# Substitutions in a minibinder for D-lyxose ketol-isomerase

Our target is D-lyxose ketol-isomerase from Legionella.

Target sequence: MDDSSFREIIAKDEDFLIFKLNIDKDTNLPNHKPKGQTTIIPIRGKGYLTKNGDKIEIKPGTAIGLTPNDTHCLVTETSLEVLVVEIL

Starting minibinder: MEEEEEELEIEFIGVDEDLVDLFAFAAAAGLFLLAIEQGEDPEEAEERFQRKADRILERLEERGMPEDERLFRKMIRFVEKKFERYKKKKKKQ

Here is the predicted structure of the unmutated complex.
């Protein structure tokens, strides 16, 4: 069931992936590890990301870096739109 | 006198300093593509994107990081191809 979030591919290549993720309000996306160097760029909305136990605010104007050694989960306080860039 | 263009004011948190320009460029590319899908004038968007890309490429060349430069140029070509496709679709309407 994917009603809580929706992914839209913007650019896909063997070396990089750029997609937009649309997430419903009050959603908790579970921990996972990125495949490569990753940056999450909030476009609209707010919430927080737990990165290796640290809580980091998600809001437009920030970009949060993740590596394959990071674990994280994302919690939305409003509906949230983020741009995700992965360098593979 | 026109104010400077404010295209991307992003604070990078927890990103390797050596990768900030690459991620800033990729973010700008993604945001430009989204804006075009939402109806922004593609010629204005492409011009802003080109200026940003040129500045970032100059910095990468000065730092001597050829693997980042190669990936960067590949992203530029991808964005340019998408721009041309959107411009052709809009003209046929």
């Amino acid at each position: 069931m994917d009603d809580s979030s929706f992914r839209e591919i913007i650019a896909k290549d063997e070396d990089f992936l750029i997609f937009k993720l649309n997430i419903d309000k009050d959603t908790n996306l579970p921990n996972h590890k990125p495949k490569g160097q990753t940056t999450i760029i909030p476009i609209r909305g707010k919430g927080y990301l737990t990165k290796n136990g640290d809580k980091i605010e998600i809001k437009p104007g920030t970009a949060i870096g993740l590596t394959p050694n990071d674990t994280h989960c994302l919690v939305t306080e409003t509906s949230l739109e983020v741009l995700v860039v992965e360098i593979l | 006198m026109e104010e400077e263009e404010e295209e991307l004011e992003i604070e990078f948190i927890g990103v390797d300093e050596d990768l900030v320009d690459l991620f800033a460029f990729a973010a700008a590319a993604g945001l430009f593509l989204l804006a075009i899908e939402q109806g922004e004038d593609p010629e204005e968007a492409e011009e802003r994107f080109q200026r940003k890309a040129d500045r970032i490429l100059e910095r990468l060349e000065e730092r001597g990081m050829p693997e980042d430069e190669r990936l960067f140029r590949k992203m530029i070509r991808f964005v340019e191809k998408k721009f041309e496709r959107y411009k052709k679709k809009k003209k046929k309407q």

Every structure and binding outcome here is a computed prediction, with no laboratory measurement behind it.

## Step 1: G30S+L34T+F78Y

We begin with G30S+L34T+F78Y, and predicted affinity falls sharply relative to the starting design, our baseline. In the binder's first helix, G30 grazes target I10, I18 and L83, while L34 rests against target I10 and K20. In its third helix, F78 meets target A11 and F16. Each substitution brings a hydroxyl to this largely nonpolar surface, which may be costly, but the variant cannot be placed reliably and we cannot separate the three effects. We keep the baseline.

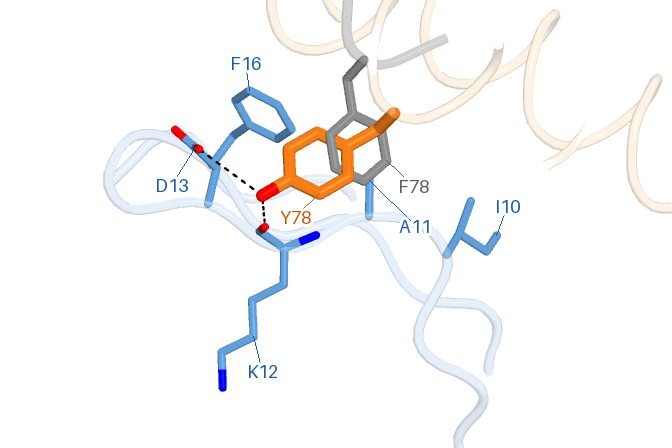
Binder F78Y near target I10, A11 and F16, with the old side chain in gray, the new one in orange and target residues in blue. Dashes in these pictures mark polar contacts in a single prediction; the description keeps to bonds found in a majority of the models.

## Step 2: L34F

On its own, L34F is expected to reduce affinity greatly. The leucine lies against target I10 and K20; with phenylalanine, no dependable binding arrangement emerges. Both side chains are hydrophobic, so the likely difficulty is the size or shape of the rigid ring. Leucine stays.

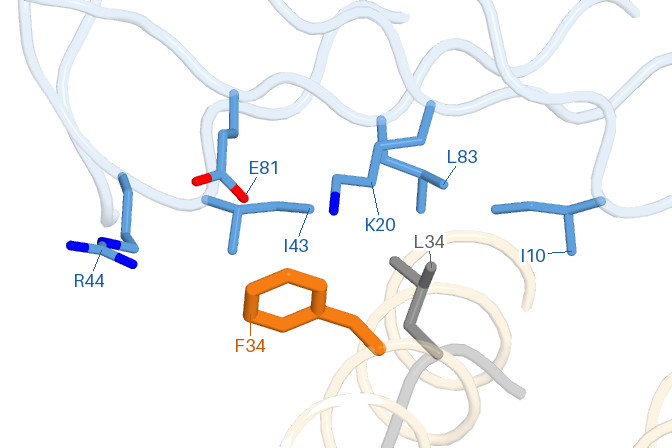
Binder L34F beside target I10, K20, I43 and L83.

## Step 3: L22S+L34A+F78A

With L22S+L34A+F78A, predicted affinity falls. In the baseline, binder L22 touches target I87, L34 touches target I10 and K20, and F78 touches target A11 and F16. Shortening all three probably leaves less hydrophobic surface buried, although the new complex is too uncertain to confirm that. None is carried forward.

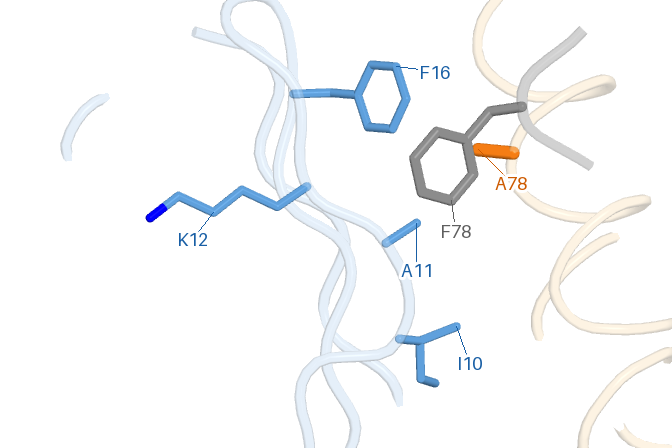
Binder F78A with target I10, A11, K12 and F16.

## Step 4: E11P+I13L+L19S

Next comes E11P+I13L+L19S, which is expected to reduce affinity. Here the binder's strand pairs with the target through backbone hydrogen bonds, from E11 to target G61 and A63, and from I13 to target A63 and G65. In a nearby binder loop, L19 touches target Q37. Proline lacks a backbone NH and could weaken the pairing, but without a trustworthy model of this triple variant, that is conjecture. The baseline stands.

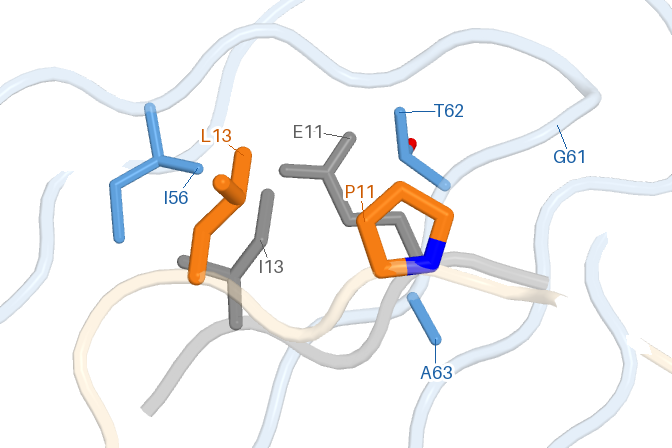
Binder I13L and E11P alongside target I56, G61, T62 and A63.

## Step 5: I13F+F23Y+A27F

For I13F+F23Y+A27F, predicted affinity falls steeply. Binder I13 originally sits against target T62. In the first helix, A27 meets target I41, and F23 nestles among target Q37, T38, T39, V85 and I87. All three side chains grow, so crowding is plausible, though the variant's position on the target is unresolved. We set it aside.

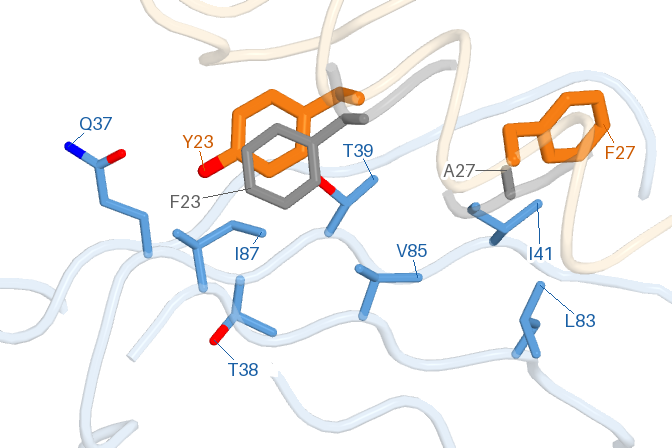
Binder F23Y and A27F among target Q37, T39, I41, V85 and I87.

## Step 6: E11Q+A27L+R70P

The combination E11Q+A27L+R70P leaves predicted affinity about the same. Binder Q11 keeps the hydrogen bonds to target G61 and A63, which makes sense because they use the backbone. Binder L27 retains target I41 and also reaches L83, while R70P, in the third helix, removes a salt bridge to target D15. A gain may offset a loss, or each may matter little. We retain the baseline.

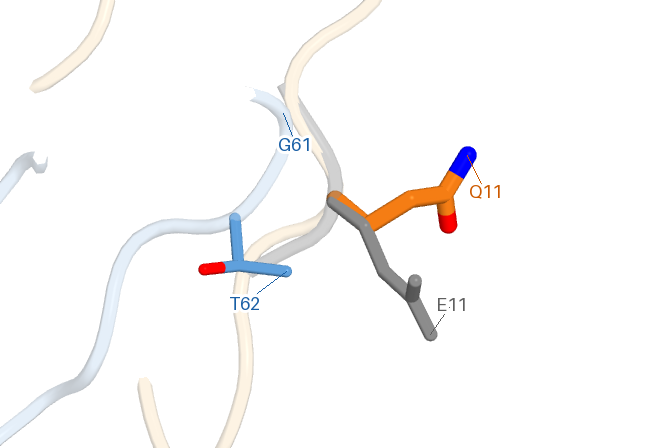
Binder E11Q next to target G61 and T62.

## Step 7: V15F

Now take V15F: predicted affinity falls a long way. The valine, in a binder loop, only brushes target T39 and G65, and the phenylalanine variant has no convincing placement. Perhaps the ring cannot fit so close to the paired strand; light contact need not mean spare room. We keep valine.

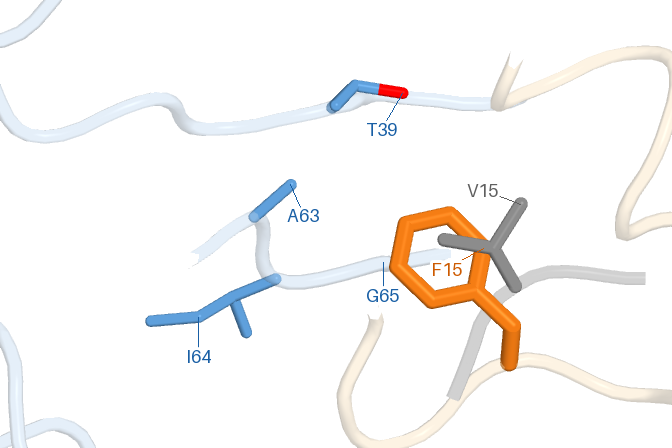
Binder V15F near target T39, A63, I64 and G65.

## Step 8: E37H

With E37H, predicted affinity rises sharply. Binder E37, in the first helix, holds a negative charge close to target E8. Histidine instead hydrogen-bonds to E8 and lays its ring against target I10. Replacing repulsion with a favorable polar contact probably explains much of the gain.

Contacts shift elsewhere too. Binder I13, F23 and L34 gain packing with target I56, G65 and L83, respectively. Meanwhile, I13 loses its backbone bond to target G65, L19 leaves target Q37, and F23 leaves target T39. The E37H design becomes our baseline.

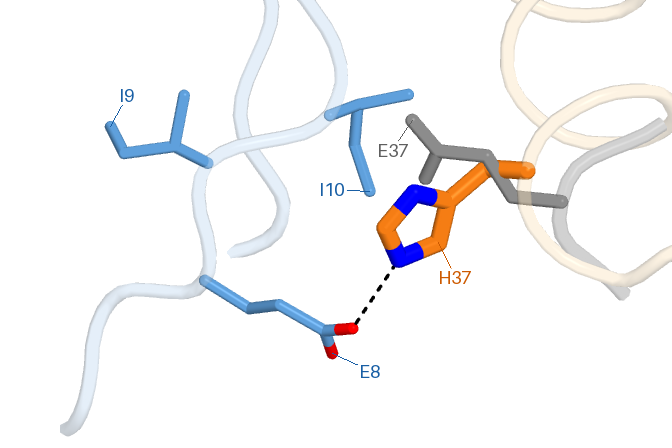
Binder E37H beside target E8, I9 and I10, with the old binder superimposed on the new pose.

## Step 9: E11P+H37F+M75L

Against this baseline, E11P+H37F+M75L is expected to reduce affinity. Binder F37 touches target E8 and I10 but cannot supply histidine's hydrogen bond. In the third helix, L75 keeps methionine's contact with target F16 and loses I87. Either loss could contribute. Binder P11 actually makes a backbone bond to target A63, which E11 only skims in this baseline, and binder K74 gains packing with target D15. We adopt none of the three.

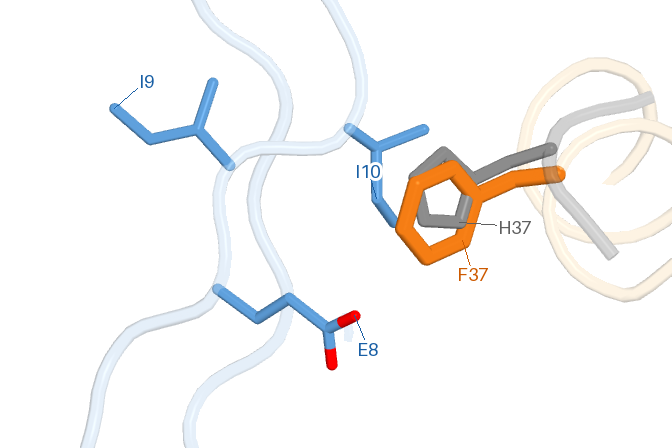
Binder H37F facing target E8, I9 and I10.

## Step 10: A27H+L31V+H37W

A27H+L31V+H37W brings a large fall in predicted affinity. Along the baseline's first helix, A27 meets target I41, L31 meets target L83, and H37 bonds to target E8. We have no reliable view of the new contacts. A polar ring facing I41, a shorter reach toward L83 or extra bulk beside E8 could each be responsible. The baseline is unchanged.

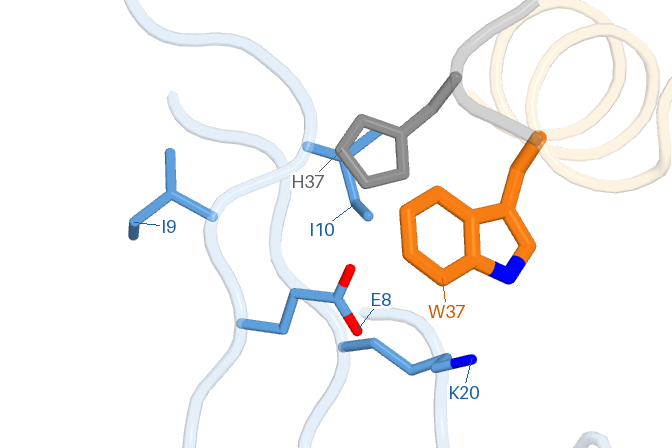
Binder H37W near target E8, I10 and K20, with the variant superimposed on the earlier design's pose.

## Step 11: F23H

When we try F23H, predicted affinity holds roughly steady. Histidine preserves phenylalanine's contact with target G65 and adds hydrogen bonds to target Q37 and T39, while binder I13 regains its backbone bond to G65. The new bonds may only repay the cost of taking polar groups out of water. We stay with F23.

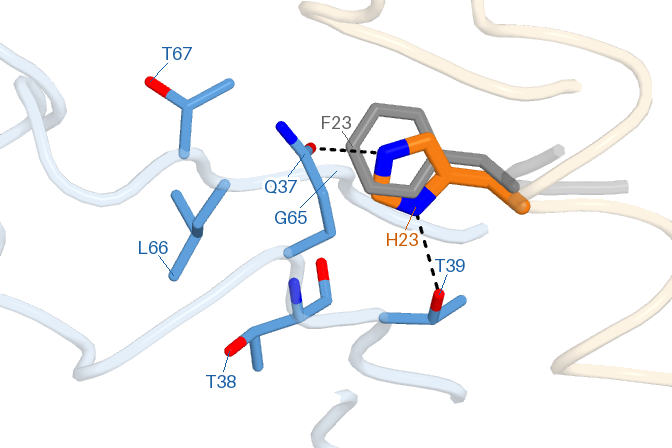
Binder F23H among target Q37, T38, T39 and G65.

## Step 12: K82E

The charge reversal K82E makes little difference to predicted affinity. Lysine and glutamate both lean on target A11 from the binder's third helix, suggesting that this contact is indifferent to the sign of the charge. The baseline keeps K82.

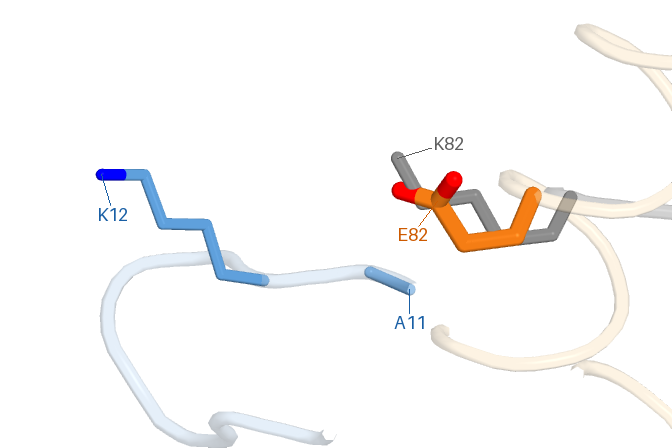
Binder K82E beside target A11 and K12.

## Step 13: F12L+F23H+F25L

Together, F12L+F23H+F25L are expected to enhance affinity. Binder H23 keeps the contact with target G65 and hydrogen-bonds to target Q37, T39 and the backbone of T38. Binder I13 recovers its backbone bond to G65. On the strand, F12 lies against target A63 and I64, whereas L12 scarcely reaches A63. Position 25, in the first helix, has no persistent target contact with either side chain.

Since F23H alone is neutral, one or both leucines seem to matter, perhaps by letting the histidine settle against its polar partners. All three substitutions enter the baseline.

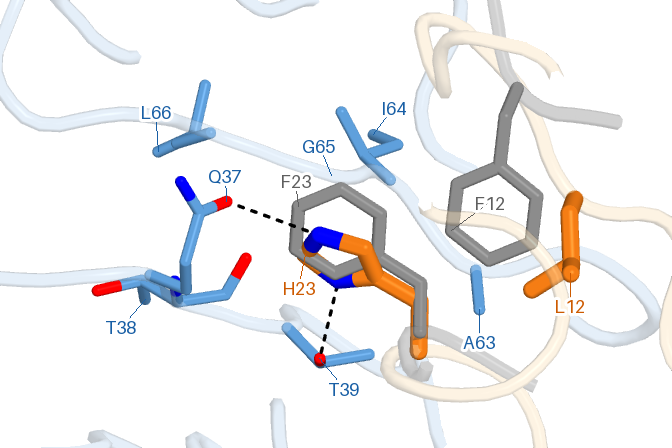
Binder F23H and F12L with target Q37, T38, T39, A63, I64 and G65.

## Step 14: M75F

We turn to M75F, and predicted affinity falls. Phenylalanine preserves methionine's contacts with target F16 and I87 and adds V85, but binder H23 loses its hydrogen bond to target Q37. The stiffer side chain may gain local packing at the expense of the fit elsewhere. Methionine remains.

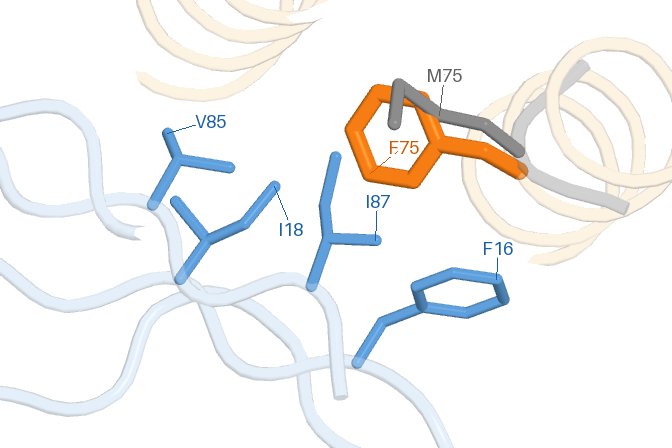
Binder M75F near target F16, I18, V85 and I87.

## Step 15: A28V

After A28V, predicted affinity is essentially unchanged. Neither residue at this first-helix position makes a lasting contact with the target, so the added bulk presumably has little to act on. We keep alanine.

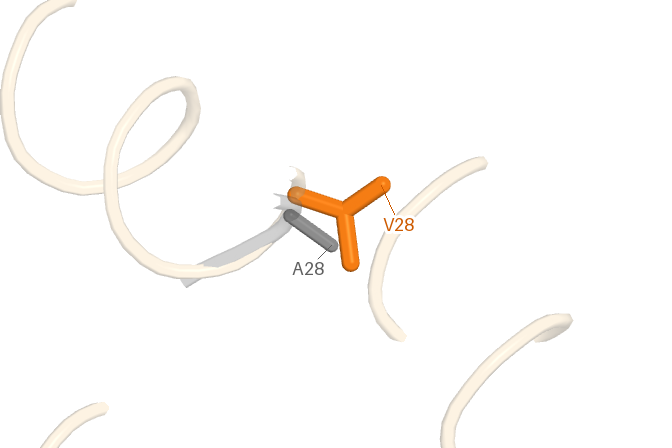
Binder A28V, with no target residue close enough to be drawn.

## Step 16: L31I

L31I has no clear effect on predicted affinity. Leucine rests on target L83, while isoleucine makes only glancing contact with target I41 and L83. The position appears to tolerate this change in branching, and the baseline keeps leucine.

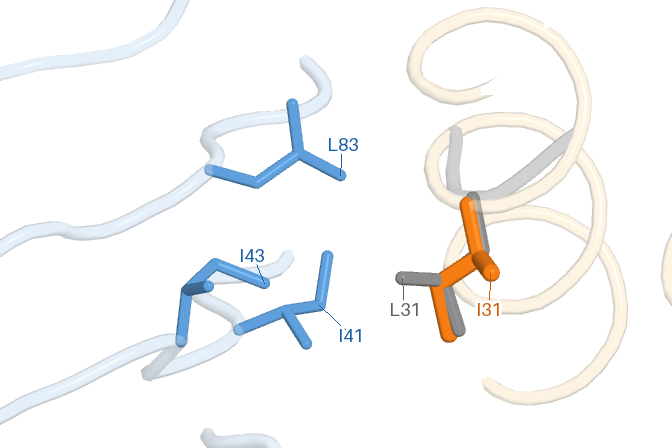
Binder L31I beside target I41, I43 and L83.

## Step 17: D16A+L34F+M75L

The set D16A+L34F+M75L is expected to reduce affinity. Binder loop position 16 has no stable target contact before or after. Binder F34 keeps leucine's contacts with target I10 and L83 and adds K20 and I43, while binder L31 picks up target I41. Binder L75 holds on to target F16 but loses I87. That loss, or an awkward fit of the ring at 34, may outweigh the added packing. We keep the baseline.

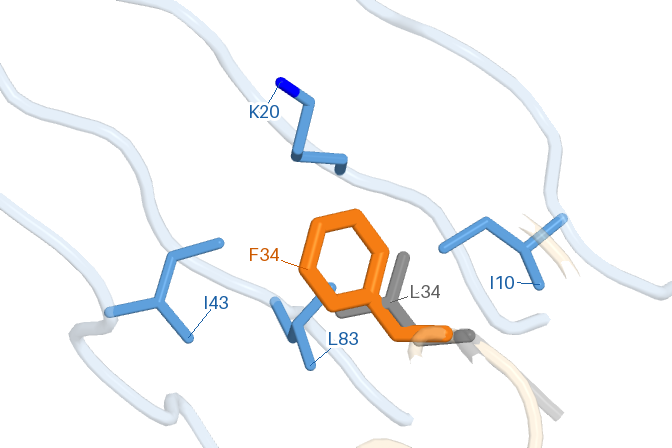
Binder L34F among target I10, K20, I43 and L83.

## The resulting design: F12L+F23H+F25L+E37H

The best design overall is the baseline from step 13, with predicted affinity far above the start and a confidently modelled interface.

Final sequence: MEEEEEELEIELIGVDEDLVDLHALAAAAGLFLLAIHQGEDPEEAEERFQRKADRILERLEERGMPEDERLFRKMIRFVEKKFERYKKKKKKQ

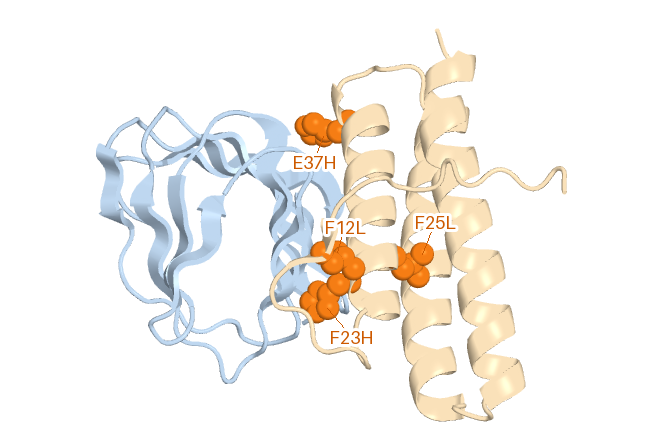
The whole final complex, with the target in pale blue, the binder in pale orange and the side chains changed by F12L+F23H+F25L+E37H as orange spheres.

So what does this target want? The predictions favor a binder strand whose positions 11 and 13 pair with the backbone of target G61, A63 and G65, together with two helices offering well-sized hydrophobic side chains. In the first helix, binder L22 covers target Q37 and I87, the small A26 and A27 face target V85 and I41, and L31 and L34 share target L83, with L34 also reaching target I10. In the third, binder L71, M75 and F78 gather around target F16, and binder K74 forms a salt bridge with target D15.

At the polar sites, the predictions favor hydrogen-bonding side chains. The clearest case is histidine at binder 37, opposite target E8. Histidine at binder 23 suits target Q37, T38 and T39, although a predicted gain appears only in company with F12L and F25L.

They argue against a negative charge beside target E8, against phenylalanine at binder 15, 34 or 75, and against trimming binder L22, L34 and F78 together. Extra bulk can add contacts while predicted affinity falls, so each side chain is best matched to the space and polarity it faces.